The starting design was a 72-residue minibinder that set two helices and an acidic loop against its target, a YdeI/OmpD-associated family protein from Bacteroidota. Every structure and effect described here came from computer prediction rather than measurement.

Target sequence: MIKTENFDRVEIASIEELHSWLLKNHEQAESIWLVTYKKNQPEKYVSRWDVLDELICFGWIDGIRRKLDDQRTMQLISKRKVEHWAKTYKERAKKLINEGRMHDSGMASIERSKSSGL

Starting binder: MSIAEKVVDFMLYLIEQGDKKAAVSFFNLVQATAKKDPSLFPNDGDDDDDAEVSARNLINFLRDLMLSFLSQ

Folding the sequences together gives this model.
Amino acid sequence: MIKTENFDRVEIASIEELHSWLLKNHEQAESIWLVTYKKNQPEKYVSRWDVLDELICFGWIDGIRRKLDDQRTMQLISKRKVEHWAKTYKERAKKLINEGRMHDSGMASIERSKSSGL
Amino acid sequence: MSIAEKVVDFMLYLIEQGDKKAAVSFFNLVQATAKKDPSLFPNDGDDDDDAEVSARNLINFLRDLMLSFLSQ
């Protein structure tokens, strides 16, 4: 039985580490728990909005969160499988395109969304 | 285990069973519940997310799983 508690964990201490992980792994089908540090660890803290922007850049989506410990939290993330785009994702994608941050895999996800009419 | 985790695990179970009708019915129930009261899917992550953001993330993730399953 597939259960969320058994998904692999990937820990980052900076947004640059997430970017590097996505460069290598953005095509994987498996979901993972992205482990990040909370605000009480300010040198390692990564905001949810920075995470979301990186995910959009590579055609990934964010999901539920789980507490890990007093210093760390984790969020389920996965490659986007279908071209249904929430308003928040659309608004941030436009900003990311204008900033020149969007990667080919993120653009492909946007193009699939436009073709499907979703 | 949080309520949100249990919800995702149940969708994964329905997908494993191949039960598309149950997956759709379950998604519709969760979506309607979150619309009425998003605080039923609390953010366990100890960050600044409010209940509406947490519920939205759950629904978006479930929808992606369900629609992918339906397309098989």
């Amino acid at each position: 039985m597939i259960k969320t508690e058994n998904f692999d964990r990937v820990e980052i201490a900076s947004i640059e580490e997430l970017h590097s992980w996505l460069l290598k792994n953005h095509e994987q089908a498996e979901s993972i728990w992205l482990v990040t540090y909370k605000k009480n660890q300010p040198e390692k803290y990564v905001s949810r909005w920075d995470v979301l922007d990186e995910l959009i850049c590579f055609g990934w989506i964010d999901g539920i969160r789980r507490k890990l410990d007093d210093q760390r939290t984790m969020q389920l993330i996965s490659k986007r499988k279908v071209e249904h785009w929430a308003k928040t994702y659309k608004e941030r994608a436009k900003k990311l395109i204008n900033e020149g941050r969007m990667h080919d895999s993120g653009m492909a996800s946007i193009e699939r969304s436009k073709s499907s009419g979703l | 285990m949080s309520i949100a985790e249990k919800v995702v695990d149940f969708m994964l179970y329905l997908i494993e069973q191949g039960d598309k009708k149950a997956a759709v019915s379950f998604f519709n129930l969760v979506q309607a519940t979150a619309k009425k009261d998003p605080s039923l899917f609390p953010n366990d992550g100890d960050d600044d997310d409010d209940a509406e953001v947490s519920a939205r993330n759950l629904i978006n993730f479930l929808r992606d799983l369900m629609l992918s399953f339906l397309s098989q």

The binder's first helix lay across the target's N-terminus and strand residues Ile64 and Arg66. Its loop offered aspartates to the target's Lys38, Lys39, Arg48 and Arg65. Its third helix rested Phe61 on the target's strands and reached the loop around Lys81.

## Positions 47 and 57

The first variant changed aspartate 47 to proline and asparagine 57 to threonine. In the loop, Asp47 had formed a salt bridge with target Arg65; in the third helix, Asn57 had touched target Gly63.

Predicted affinity was higher, and this became the current lead. Pro47 made no lasting contact, but Thr57 packed against the target's Asp62 and Gly63 and hydrogen-bonded to its Arg48. Binder Asn60 also gained a hydrogen bond to target Tyr89. A stiffer loop or a better-seated helix could have been responsible.

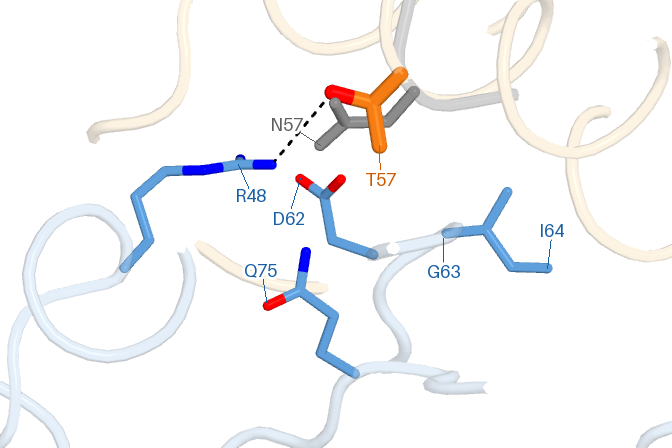
Asparagine 57 to threonine near target Arg48, Asp62 and Gly63, with the old side chain gray, the new one orange and target residues blue. Dashes in these pictures mark polar contacts in a single prediction; a bond that most other predictions lack is treated as absent in the text.

## Position 13

Next came tyrosine 13 to proline, at a first-helix position that touched target Met1.

Computed binding went down. Pro13 still reached Met1, but proline lacks the backbone hydrogen that helices use for bonding, so it probably disturbed the helix.

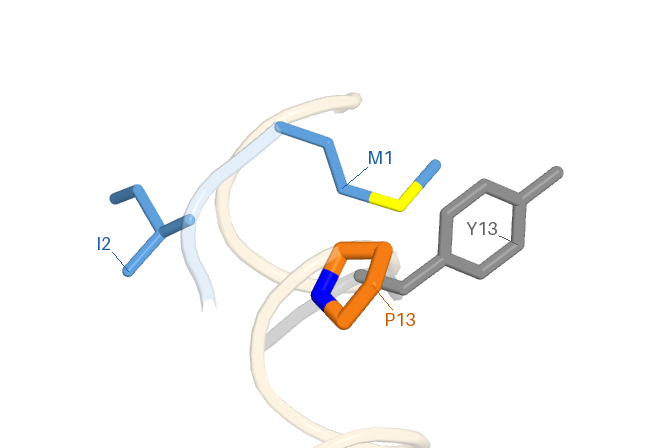
Tyrosine 13 to proline beside target Met1 and Ile2.

## Position 64

This variant changed aspartate 64 to histidine in the third helix. Asp64 had packed against the target's Ile61, Arg80 and Lys81 and hydrogen-bonded to the backbone of Lys81 and Val82.

The edit was predicted to be neutral and was not kept. Histidine added packing on Val82 but gave up the hydrogen bond there, perhaps an even trade.

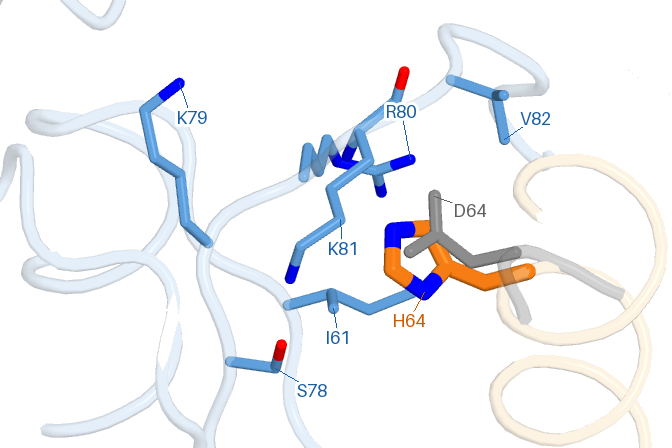
Aspartate 64 to histidine among target Ile61, Arg80, Lys81 and Val82.

## Positions 61 and 67

Two third-helix edits came together, phenylalanine 61 to leucine and leucine 67 to threonine. Phe61 had covered the target's Ile61, Gly63, Leu76 and Ser78, and Leu67 its Val82 and His84.

The pair came out far behind in the prediction. Leu61 only grazed the strands, and Thr67 no longer reached His84. Both smaller side chains likely left hydrophobic surface uncovered, though their shares of the loss could not be separated.

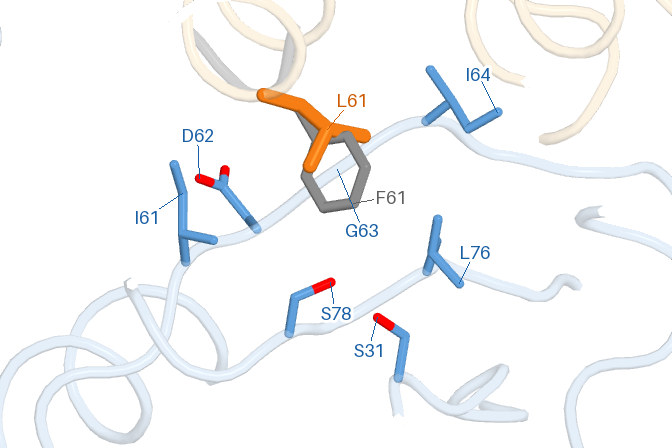
Phenylalanine 61 to leucine over target Ile61, Gly63, Leu76 and Ser78.

## Position 46

In the loop, aspartate 46 to glutamate replaced a residue that only brushed the target's Arg65 and Thr73.

Predicted affinity was essentially unchanged, so the current lead stood. The longer side chain did form a salt bridge with Arg65, but such pairs may earn little when they must compete with water.

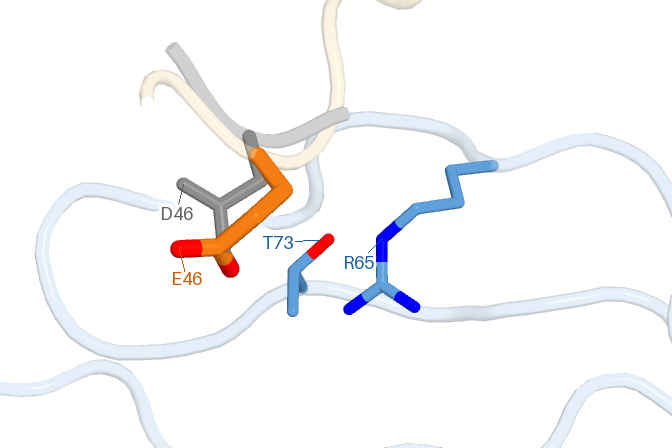
Aspartate 46 to glutamate near target Arg65 and Thr73.

## Positions 13, 49 and 61

This variant combined tyrosine 13 to aspartate, aspartate 49 to alanine and phenylalanine 61 to leucine. Tyr13 had touched target Met1, the loop's Asp49 had paired with target Arg48 and Arg65, and Phe61 had covered the strands.

Together they were predicted to weaken binding greatly. Ala49 lost the salt bridges, while Asp13 and Leu61 hardly met the target. Leu61 had now featured in two large losses, suggestive but not conclusive, since it never appeared alone.

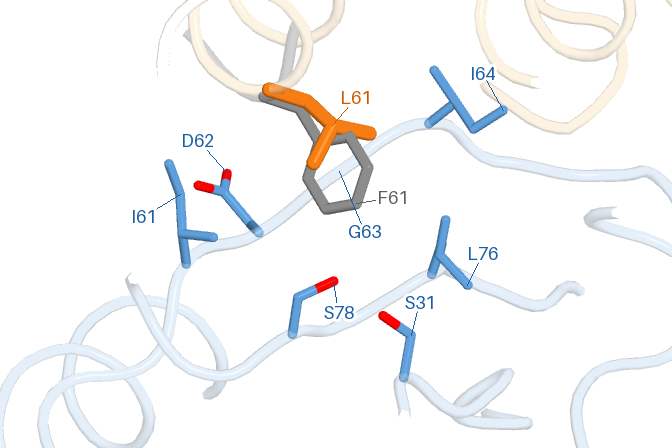
Phenylalanine 61 to leucine facing target Gly63, Ile64, Leu76 and Ser78.

## Positions 9 and 63

Here the edits were aspartate 9 to glutamate and arginine 63 to leucine. Asp9, in the first helix, had touched target Lys3 and hydrogen-bonded to target Thr4. Arg63, in the third, had leaned on target His84.

Computed binding fell sharply. Yet both new residues kept those contacts, leaving the drop largely unexplained. Elsewhere, binder Val8 left target Thr4 and binder Asn60 left target Tyr89, possibly reflecting a shift of the helices.

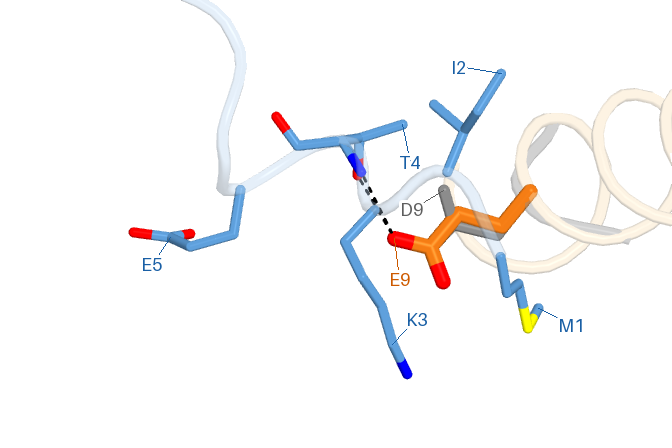
Aspartate 9 to glutamate beside target Lys3 and Thr4.

## Positions 46, 60 and 63

The next variant carried aspartate 46 to asparagine, asparagine 60 to tryptophan and arginine 63 to asparagine. Asp46 had been near target Arg65, Asn60 had hydrogen-bonded to target Tyr89, and Arg63 had touched target His84.

The combination was predicted to be strongly deleterious. Asn46 packed on Arg65, Trp60 traded Tyr89 for the target's His84, Trp85 and Ala86, and Asn63 scarcely reached His84. The bulky ring may have fitted poorly where a small polar group had served, though no edit was isolated.

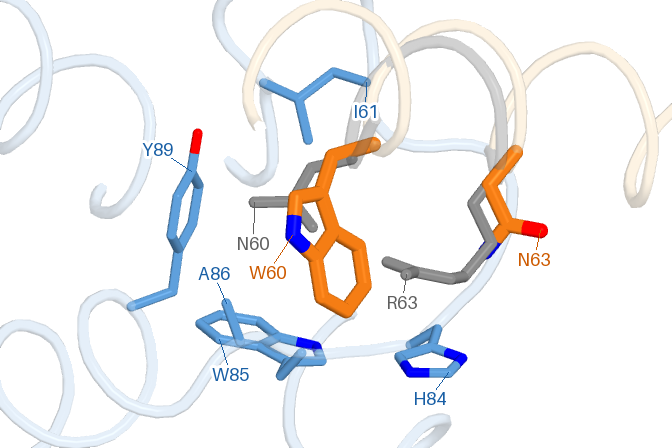
Asparagine 60 to tryptophan and arginine 63 to asparagine near target His84, Trp85, Ala86 and Tyr89.

## Position 61

Phenylalanine 61 to tryptophan enlarged the ring that lay on the target's Ile61, Gly63, Leu76 and Ser78.

This was predicted to strengthen binding, and it became the current lead. Trp61 packed on Ile61, Asp62, Gly63 and Leu76. Because glycine has no side chain, Gly63 probably left an open patch that a broad, flat ring could cover, which would also fit the results with leucine.

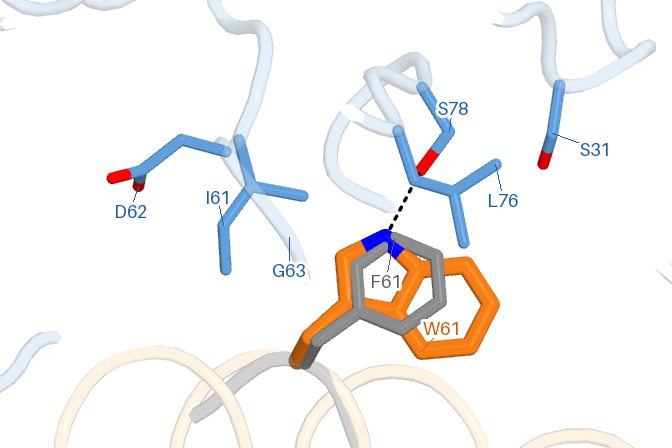
Phenylalanine 61 to tryptophan over target Ile61, Asp62, Gly63 and Leu76.

## Position 64 alongside Trp61

Aspartate 64 to histidine was tried on this new background, where Asp64 touched target Ile61 and hydrogen-bonded to the backbone of target Lys81 and Val82.

This time predicted affinity was lower. Histidine again exchanged the Val82 hydrogen bond for packing, and binder Val53 lost touch with target Trp49. The value of that exchange seemed to depend on the surrounding residues.

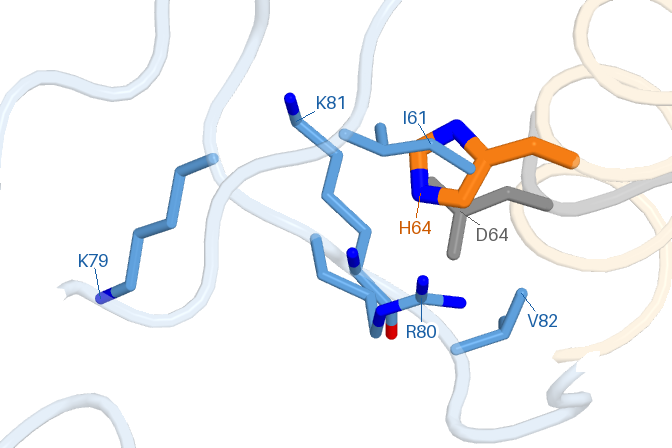
Aspartate 64 to histidine beside target Ile61, Arg80, Lys81 and Val82.

## Positions 16 and 44

This variant changed glutamate 16 to tyrosine and aspartate 44 to tryptophan. In the first helix, Glu16 had touched target Met1 and hydrogen-bonded to the backbone of target Ile2. In the loop, Asp44 had bonded to the backbone of target Lys67.

It came out behind in the prediction. Tyr16 retained only Met1, and Trp44 made just glancing contact with Lys67. The added bulk apparently could not replace the lost hydrogen bonds.

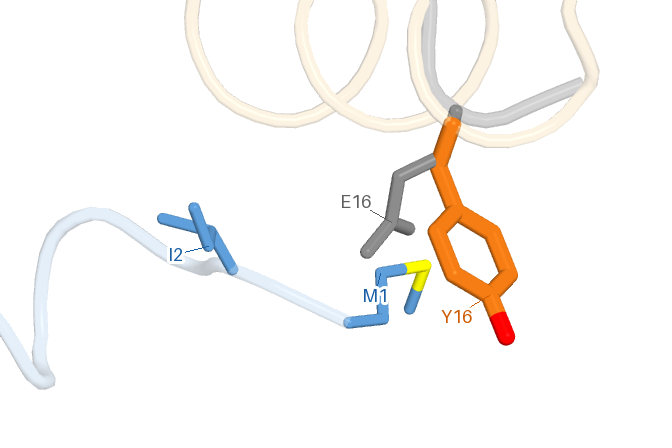
Glutamate 16 to tyrosine beside target Met1 and Ile2.

## Positions 12, 46 and 64

Leucine 12 to lysine came with aspartate 46 to threonine and aspartate 64 to glutamate. Leu12, in the first helix, had grazed the target's Ile2, Thr4 and Phe7. Asp46 now paired with target Arg65, and Asp64 held the backbone of target Lys81 and Val82.

Computed binding went far down, and the variant could not be reliably placed on the target. A charge beside hydrophobic residues might have been costly, but without trustworthy contacts that remained a guess.

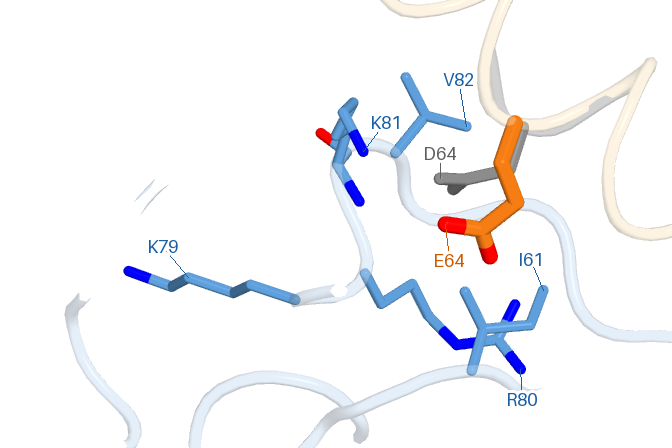
Aspartate 64 to glutamate near target Ile61, Lys81 and Val82, with the variant laid onto the earlier design's pose.

## Positions 9, 57 and 67

These edits were aspartate 9 to histidine, threonine 57 to serine and leucine 67 to tyrosine. On the target, Asp9 had engaged Lys3 and Thr4, Thr57 had touched Asp62 and Gly63, and Leu67 had covered Val82 and His84.

The set was predicted to be deleterious. His9 and Tyr67 preserved the old contacts, while Ser57 swapped packing on Asp62 for hydrogen bonds to it and to target Arg48. Losing threonine's methyl group may have mattered, but the contacts gave no clear explanation.

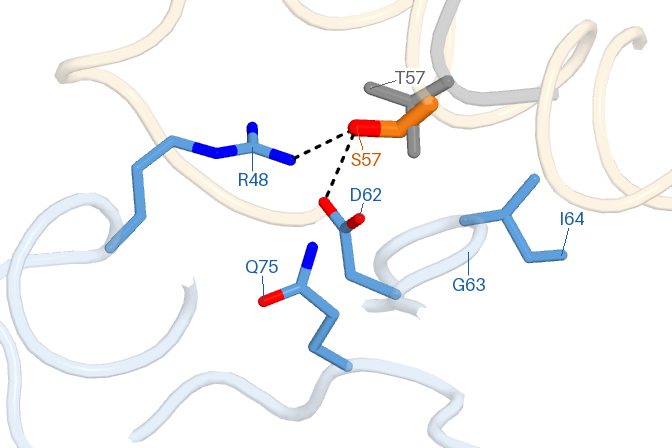
Threonine 57 to serine near target Arg48, Asp62 and Gly63.

## Position 45

Glycine 45 to glutamate added a side chain where the loop's backbone had hydrogen-bonded to target Thr73.

The edit was predicted to weaken binding. Glu45 formed a salt bridge with target Lys38 and touched target Lys67, but the Thr73 bond disappeared and binder Asp44 loosened its hold on Lys67. Glycine probably allowed a loop shape worth more than the new charge pair.

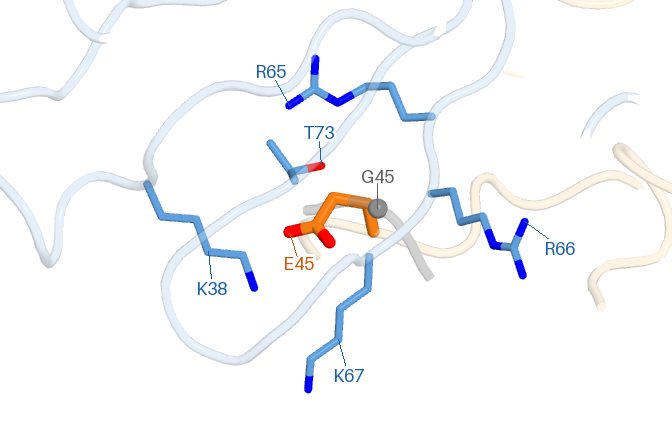
Glycine 45 to glutamate among target Lys38, Lys67 and Thr73.

## Positions 22, 46 and 64

This variant joined alanine 22 to glycine, aspartate 46 to isoleucine and aspartate 64 to histidine. Ala22, in the second helix, had no persistent target contact. Asp46 had paired with target Arg65, and Asp64 had bonded to the backbone of target Lys81 and Val82.

It came out ahead in the prediction and became the current lead. Gly22 stayed off the interface, His64 kept the Lys81 bond, and Ile46 packed on the target's Arg65, Arg66 and Thr73. Since histidine alone had not helped, isoleucine lying along the arginines' hydrocarbon stems was a plausible but unproven source of the gain.

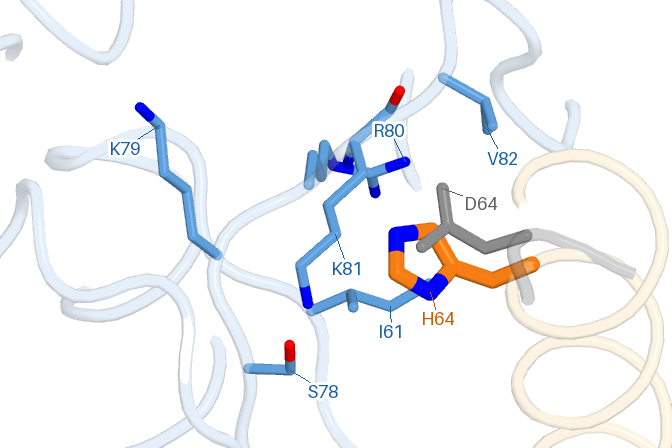
Aspartate 64 to histidine next to target Ile61, Arg80 and Lys81.

## Positions 49 and 67

Aspartate 49 to tyrosine was paired with leucine 67 to glycine. Asp49 had bridged to the target's Arg48 and Arg65, and Leu67 had rested on its Val82 and His84.

Predicted affinity was much lower. Tyr49 found no stable partner, and Gly67 barely reached Val82. Lost charge pairing, lost packing and glycine's tendency to loosen helices could all have contributed.

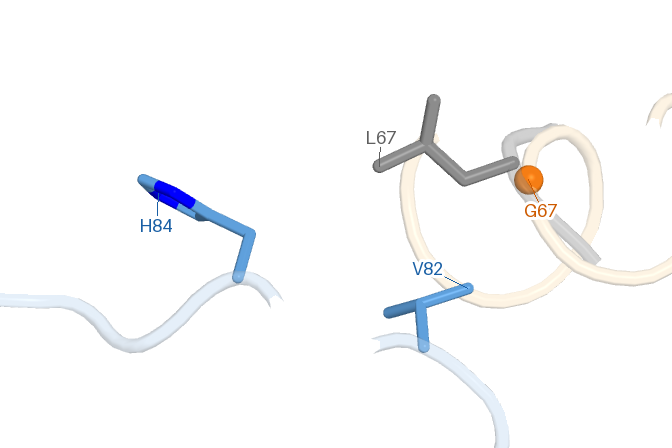
Leucine 67 to glycine opposite target Val82 and His84.

## The best design and what the predictions favored

The best design carried forward Gly22, Ile46, Pro47, Thr57, Trp61 and His64. It came out far ahead of the start in the prediction, with a confidently modelled interface.

Final binder: MSIAEKVVDFMLYLIEQGDKKGAVSFFNLVQATAKKDPSLFPNDGIPDDDAEVSARTLINWLRHLMLSFLSQ

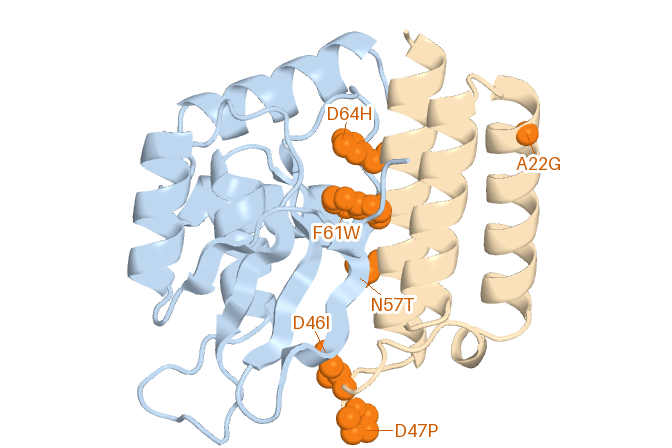
The final complex, with the target pale blue, the binder pale orange and side chains that differ from the start as orange spheres.

The clearest predicted preference was for a large aromatic at binder position 61, over the target's Ile61, Gly63 and Leu76. With less certainty, because these positions changed in groups, the predictions favored threonine at 57, a small polar side chain at 60 for target Tyr89, and leucine at 67 for target Val82 and His84. Position 64 accommodated aspartate or histidine against the backbone of target Lys81, depending on context.

In the binder's loop, they favored glycine at 45 and an acid at 49 facing target Arg48 and Arg65, while 46 and 47 could be nonpolar. In the first helix, they favored keeping Asp9 and Glu16 hydrogen-bonded to the target's N-terminal segment. They argued against proline within that helix, smaller side chains on the third helix's hydrophobic face, and giving up hydrogen bonds to the target merely to add bulk or another salt bridge.